# Tuning a nanobody against a Poribacteria DUF4351 protein

The target is a DUF4351 domain-containing protein from Poribacteria bacterium.

Target sequence: MAKSMADVLREEGIKRGREEGKAQAKRENIIKLLQIRFENVPETVTQKVKRIRSLSRLNSLFEKAASIDSLDDFDE

Starting nanobody, numbered sequentially rather than by an antibody scheme: QVQLVESGGRLVQTGGSLRLSCAASGDTFGPFLEGWFRQAPGKEREFVAAIVGPDGDTYYADSVAGRFTISRDNAKNTVALQMNSLKPEDTAIYYCAAVKIKGVGRPSFYWGQGTQVTVSS

The two are predicted to dock like this:
């Protein structure tokens, strides 16, 4: 059966919500990893992470958070 | 005390596939992060993939995204890395890693001894 316009809109809304949830989870995991590795992370750093929307950039930022030896290297 | 042991590294041809496995033993309750890093001769250790938290959120380095898949089996305390479409640039010693949250001291990565992966042209 062909999909109705309502079905299309509902499916798009579910997909958008799932993607937004993925991004939020990634931001939270990056911040938690930094806090585990470096104790108390400055609010300026956590706010920068919270402003990132792109899943690709969040994946790259997680890679940096997992790799750096000093928090000073996180923003450079 | 956590011990991580990798297995599965070997010589494969370009375009081939390989599955690495990492077994964890000791006090392994509830790791925050389990993952893989790699190091080629003369290069710094680089991140490959991780699986994080109870929901199993995954992260991949751009260089391996779409080709590698990380998974875990909590019942067996194992983490696996499925590597497809291998390239000579993937040649490295692959290290399993974990991060645990503990009440004493600063948590850090726990590392395995490494397993050699060699991809021939």
């Amino acid at each position: 059966m062909a999909k109705s316009m309502a079905d299309v809109l509902r499916e798009e809304g579910i997909k958008r919500g799932r993607e937004e949830g993925k991004a939020q989870a990634k931001r939270e995991n990056i911040i938690k990893l930094l806090q585990i590795r470096f104790e108390n992370v400055p609010e300026t750093v956590t706010q920068k992470v919270k402003r990132i929307r792109s899943l690709s950039r969040l994946n790259s930022l997680f890679e940096k958070a997992a790799s750096i030896d000093s928090l000073d290297d996180f923003d450079e | 005390q956590v011990q991580l042991v990798e297995s599965g590294g070997r010589l494969v041809q370009t375009g081939g596939s390989l599955r690495l496995s990492c077994a964890a033993s000791g006090d392994t309750f509830g790791p925050f992060l389990e993952g893989w890093f790699r190091q080629a001769p003369g290069k710094e250790r680089e991140f490959v993939a991780a699986i994080v938290g109870p929901d199993g959120d995954t992260y991949y380095a751009d260089s391996v995204a779409g080709r590698f898949t990380i998974s875990r089996d909590n019942a067996k305390n194992t983490v696996a890395l499925q590597m497809n479409s291998l390239k000579p640039e993937d040649t490295a010693i692959y290290y399993c890693a974990a991060v645990k949250i503990k009440g004493v001291g600063r948590p850090s990565f726990y590392w395995g001894q490494g397993t050699q992966v060699t991809v021939s042209s």

Every structure and effect here comes from computer prediction, not measurement.

## The patch around target Ile36

Problem: Nanobody Val99, in CDR3, only grazes target Ile36. What does Val99Leu do?

Solution: It is predicted to bind better and becomes the parent sequence. Leucine rests against Ile36, its extra reach probably closing a hydrophobic gap.

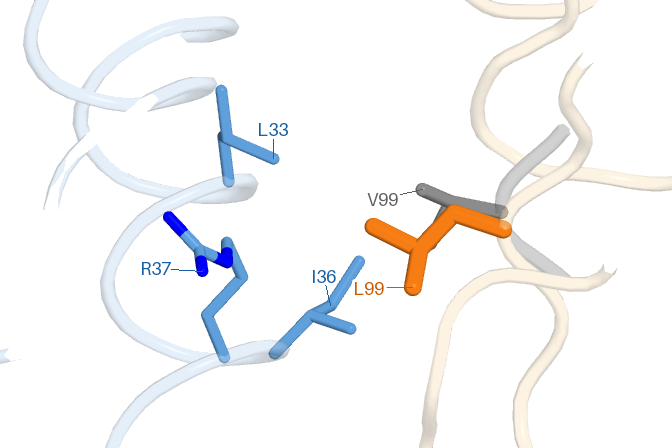
Val99Leu near target Leu33, Ile36 and Arg37, with the old side chain gray, the new one orange and target residues blue. Each close-up shows one of several predicted models, with close polar atoms joined by dashes; the text goes by what most predictions agree on, which may be fewer bonds.

Problem: With nanobody Leu99 against target Ile36, how does Leu99Met fare?

Solution: It ranks lower, so leucine stays. Methionine reaches target Leu33 and Arg37 as well as Ile36, but its flexibility may cost more than those contacts repay.

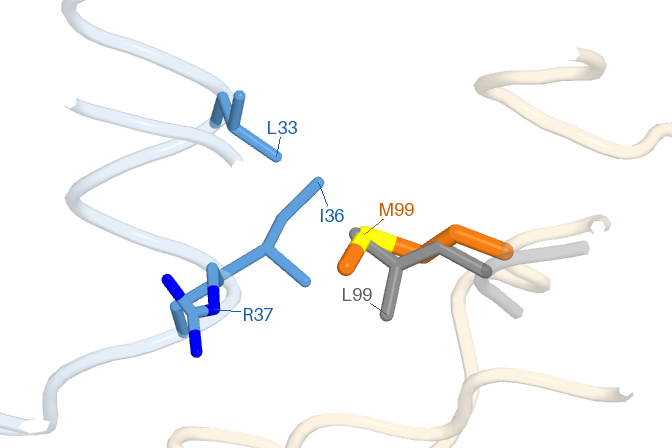
Leu99Met near target Leu33, Ile36 and Arg37.

Problem: In CDR1, nanobody Phe32 covers target Lys32, Leu33 and Ile36. What follows from Phe32Val?

Solution: The mutation is predicted to destabilize the complex greatly and is dropped. Valine keeps only Ile36, suggesting that this patch needs the ring's broad surface.

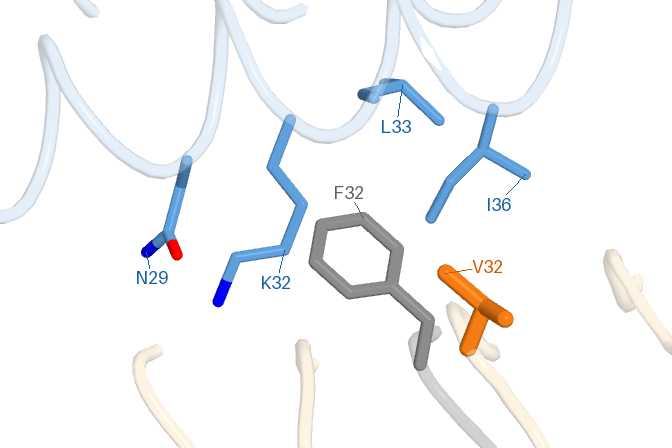
Phe32Val near target Asn29, Lys32, Leu33 and Ile36.

## CDR2 and its neighboring loops

Problem: Nanobody Ala50 meets target Phe62, Asp57 hydrogen-bonds to target Asn29, and Phe109 leans on target Arg37. What if Ala50Asp, Asp57Asn and Phe109Ile arrive together?

Solution: This variant ranks far worse and is discarded. It has no reliable binding arrangement. Burying a charge against Phe62 could be costly, but the round cannot separate the mutations.

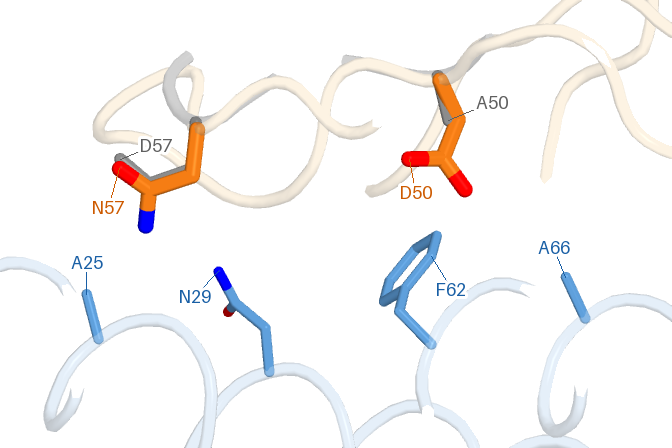
Ala50Asp and Asp57Asn overlaid on the parent's pose, near target Ala25, Asn29, Phe62 and Ala66.

Problem: Nanobody Leu33 contacts target Phe62, and Leu99 target Ile36. Nanobody Tyr59 lies against target Lys26 and Phe62 while hydrogen-bonding to Asn29. How do Leu33Ile, Tyr59Glu and Leu99Tyr fare together?

Solution: The predicted effect is strongly negative, so the parent sequence stands. The nanobody's placement becomes uncertain. Losing the ring at 59 or crowding position 99 might contribute.

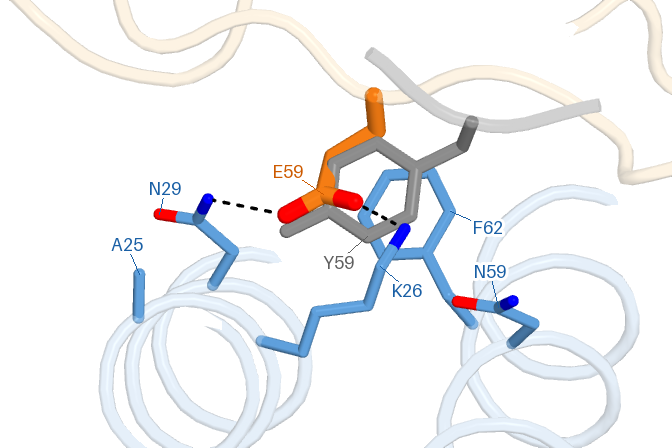
Tyr59Glu near target Ala25, Lys26, Asn29, Asn59 and Phe62.

Problem: In the parent sequence, CDR3's Arg106 has no consistent contact with the target. Does Arg106Tyr matter?

Solution: The ranking hardly moves, and arginine stays. Tyrosine finds no lasting partner either, so this position probably contributes little.

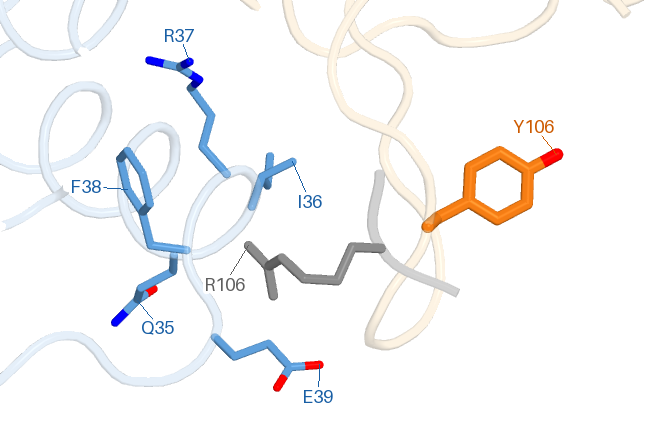
Arg106Tyr near target Gln35, Ile36, Arg37, Phe38 and Glu39.

Problem: Nanobody Val52, in CDR2, fits against target Asn29 and Phe62. What about Val52Ser?

Solution: It is predicted to bind far worse, and valine is retained. Serine loses Phe62 and merely brushes Asn29. A small polar group likely leaves this space poorly filled.

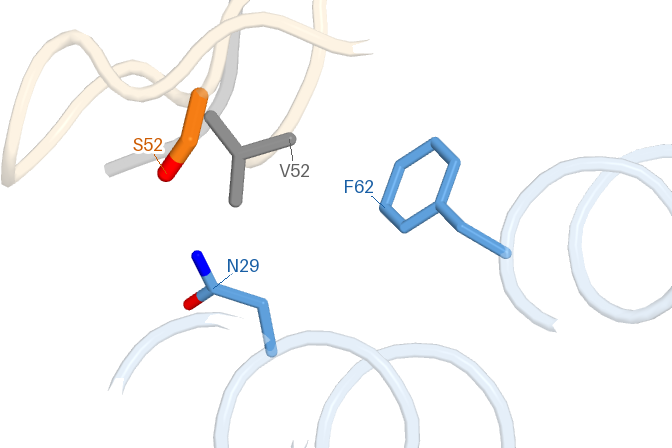
Val52Ser near target Asn29 and Phe62.

## Aromatic side chains at the interface

Problem: Nanobody Phe109, in CDR3, leans on target Arg37. What does Phe109Tyr change?

Solution: It is predicted to stabilize the complex and joins the parent sequence. The ring stays on Arg37, while the added hydroxyl hydrogen-bonds to the backbone of target Ala66, the likely source of the gain.

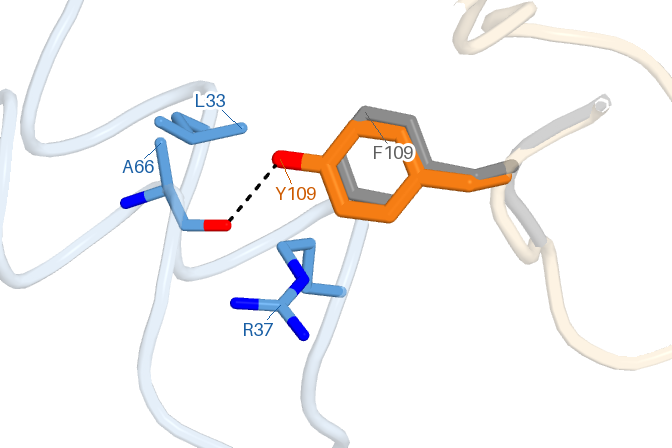
Phe109Tyr near target Leu33, Arg37 and Ala66.

Problem: Nanobody Tyr59 contacts target Lys26 and Phe62 and hydrogen-bonds to Asn29. How does Tyr59Arg compare?

Solution: It ranks far lower and is set aside. No dependable pose emerges. Arginine removes the ring and brings positive charge toward Lys26. Since the variant with glutamate here also ranked far lower, losing tyrosine's combination of packing and hydrogen bonding is a plausible shared cause.

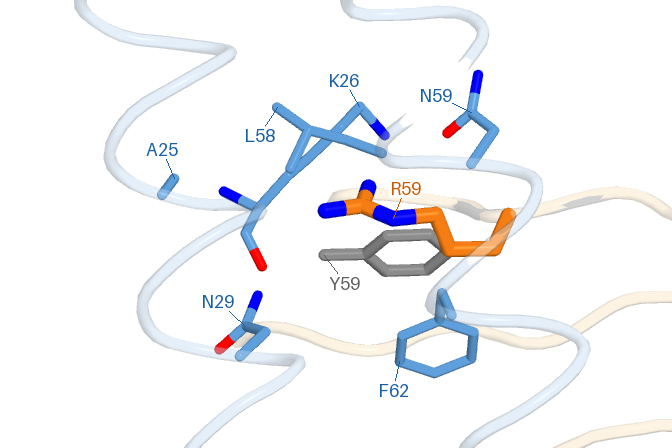
Tyr59Arg overlaid on the parent's pose, near target Lys26, Asn29 and Phe62.

Problem: Nanobody Phe32 covers target Asn29, Lys32, Leu33 and Ile36. Val52 meets target Asn29 and Phe62, and Leu99 meets target Ile36 and Arg37. What do Phe32Arg, Val52Ile and Leu99Ala do together?

Solution: Predicted binding is far worse, and none is kept. Arg32 and Ala99 only skim the target. The nanobody shifts, with Ile52 leaving Phe62 to contact target Asn29, Lys32, Leu33 and Ile36. Nanobody Leu33 also loses Phe62, and Thr58 and Pro107 lose contacts, although Tyr59 and Tyr109 gain some packing. Weakened hydrophobic anchoring is a reasonable explanation, but no single mutation can be blamed.

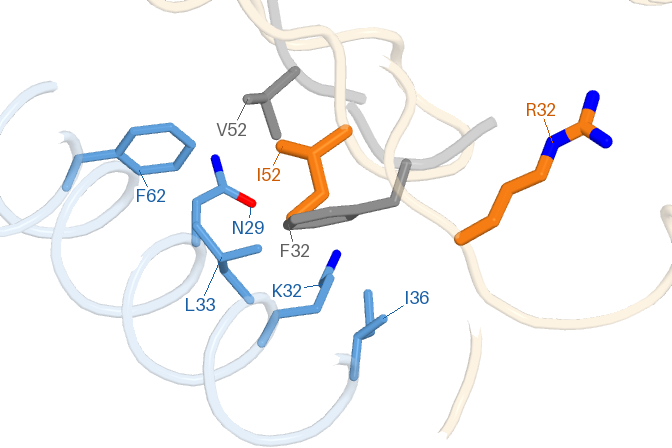
Val52Ile and Phe32Arg near target Asn29, Lys32, Leu33, Ile36 and Phe62.

## The loops along the rim

Problem: Nanobody Asp57 now lightly touches target Ala25 and Asn29. What comes of Asp57Glu?

Solution: The predicted effect is neutral, so aspartate remains. Glutamate lies against target Lys26 and forms a salt bridge with it. The cost of shedding water and restraining a longer side chain may offset that attraction.

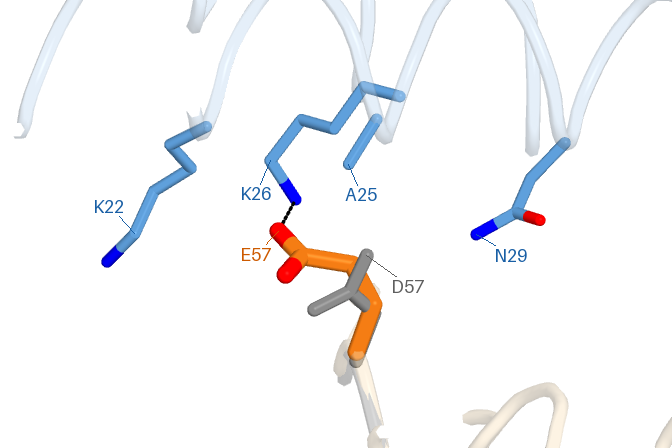
Asp57Glu near target Lys22, Ala25, Lys26 and Asn29.

Problem: Nanobody Pro54 has no regular partner, Ile101 grazes target Lys32 and Ile36, and Arg106 grazes target Arg37. How do Pro54Ser, Ile101Val and Arg106Pro fare together?

Solution: The combination ranks higher, and all three enter the parent sequence. Ser54 just reaches target Asn29, Val101 brushes Ile36, and Pro106 makes no lasting contact. Elsewhere, nanobody Asp55 gains a hydrogen bond to Asn29 and Lys102 gains one to the backbone of target Gln35, while Pro107 loosens from Ile36. The loops may be settling more favorably, though no mutation can be credited alone.

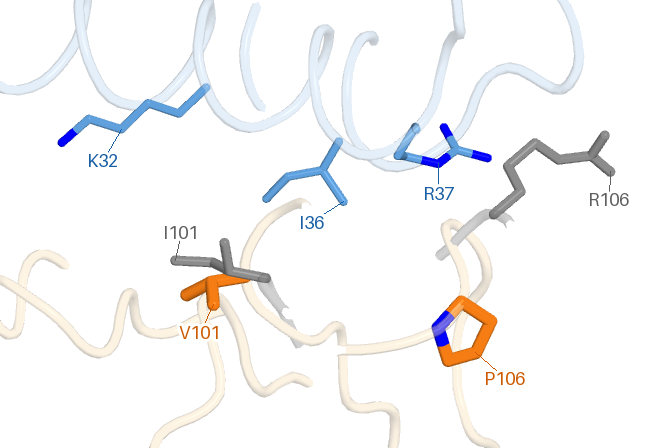
Arg106Pro and Ile101Val near target Lys32, Ile36 and Arg37.

Problem: Nanobody Leu33 contacts target Leu33 and Phe62, Pro107 skims target Ile36 and Arg37, and Ser108 has no stable partner. What about Leu33Phe, Pro107Gly and Ser108Lys together?

Solution: They rank about level with the parent sequence and are not adopted. Phe33 adds target Ala66, Gly107 forms a backbone-to-backbone hydrogen bond with Ile36, and Lys108 stays unengaged. Nanobody Val101 and Pro106 settle against target Ile36 and Glu39, respectively, but Lys102 loses its bond to Gln35. Gains and losses may cancel.

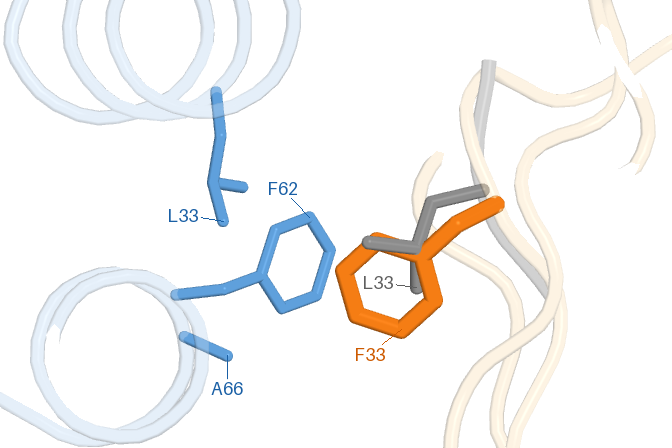
Leu33Phe near target Leu33, Phe62 and Ala66.

## On and beside the contact surface

Problem: Nanobody Leu33 and Ala50 both meet target Phe62, with the leucine also touching target Leu33. Nanobody Tyr109 rests on target Arg37 and bonds to Ala66's backbone. What follows from Leu33Ile, Ala50Lys and Tyr109Arg?

Solution: The predicted effect is strongly negative, leaving the parent sequence unchanged. The model cannot place this variant with confidence. Lysine may crowd Phe62 and arginine may repel Arg37, but neither is tested alone.

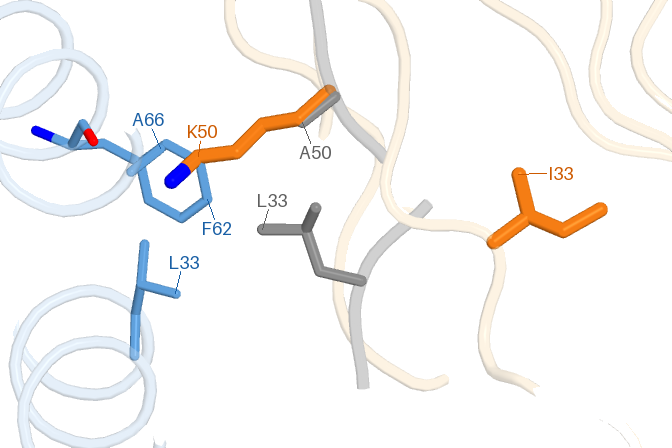
Ala50Lys and Leu33Ile overlaid on the parent's pose, near target Leu33, Phe62 and Ala66.

Problem: Nanobody Gly53, in CDR2, makes no sustained target contact. What does Gly53Leu do?

Solution: Predicted binding is essentially unchanged, and glycine stays. Leucine does not engage the target either. Nanobody Pro107 regains target Ile36 while Lys102 loses its bond to Gln35, possibly an even trade.

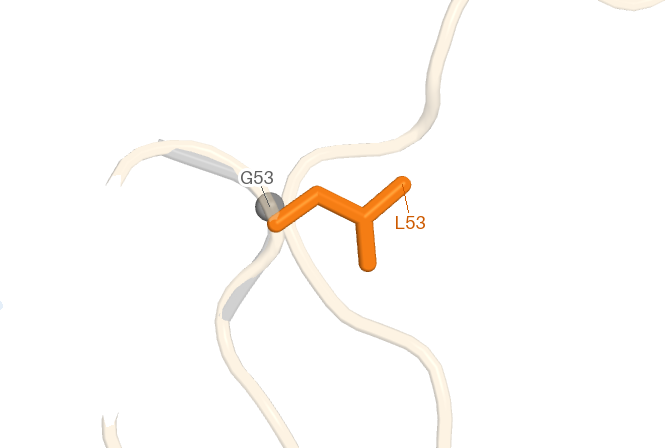
Gly53Leu, with no target residue near enough to draw.

Problem: Nanobody Phe29, in CDR1, has no persistent target contact. How does Phe29Ser fare?

Solution: It ranks worse, so phenylalanine stays. Serine also has no steady partner, and the contacts do not explain the drop. The ring might support CDR1's shape from within.

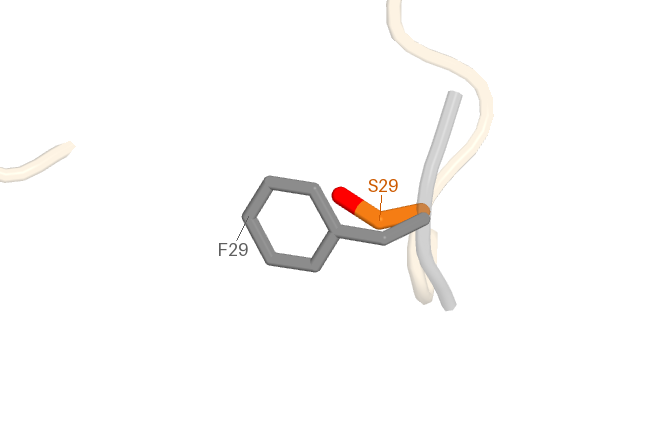
Phe29Ser, with no target residue near enough to draw.

## What this target wants

The best design carries Pro54Ser, Val99Leu, Ile101Val, Arg106Pro and Phe109Tyr. It ranks far better than the start, and its predicted interface is confident.

Final nanobody: QVQLVESGGRLVQTGGSLRLSCAASGDTFGPFLEGWFRQAPGKEREFVAAIVGSDGDTYYADSVAGRFTISRDNAKNTVALQMNSLKPEDTAIYYCAALKVKGVGPPSYYWGQGTQVTVSS

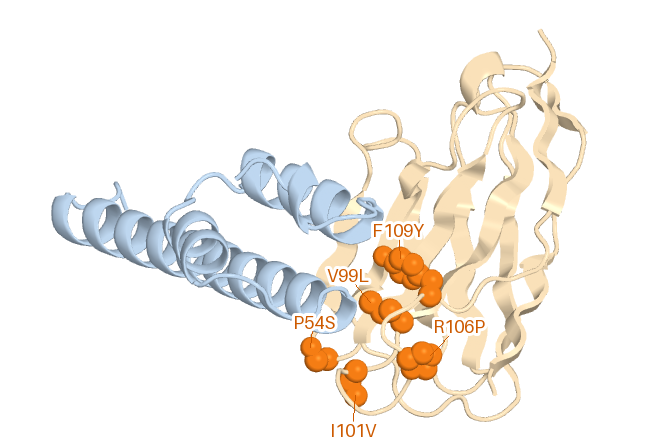
The whole final complex, with the target pale blue, the nanobody pale orange and side chains that differ from the start as orange spheres.

The predictions favor closely fitted hydrophobic side chains against the target's helices. Around target Ile36, that means an aromatic ring at nanobody position 32 and leucine, rather than valine or methionine, at 99. Target Phe62 is surrounded by nanobody Leu33, Ala50, Val52, Tyr59 and the framework's Phe47, while nanobody Phe37 covers target Ala66.

Tyrosine is favored at nanobody positions 59 and 109, where it both packs and hydrogen-bonds. At the rim, the final model pairs nanobody Asp55 with target Asn29, Asp57 with target Lys26, and Lys102 with target Gln35. Nanobody positions 53, 57 and 106 appear tolerant of the substitutions tried.

The predictions argue against shrinking nanobody Phe32 or Val52, putting a charge in place of Tyr59, or swapping Phe29 for serine. Charges at 50 also look risky, though that evidence comes only from combined mutations.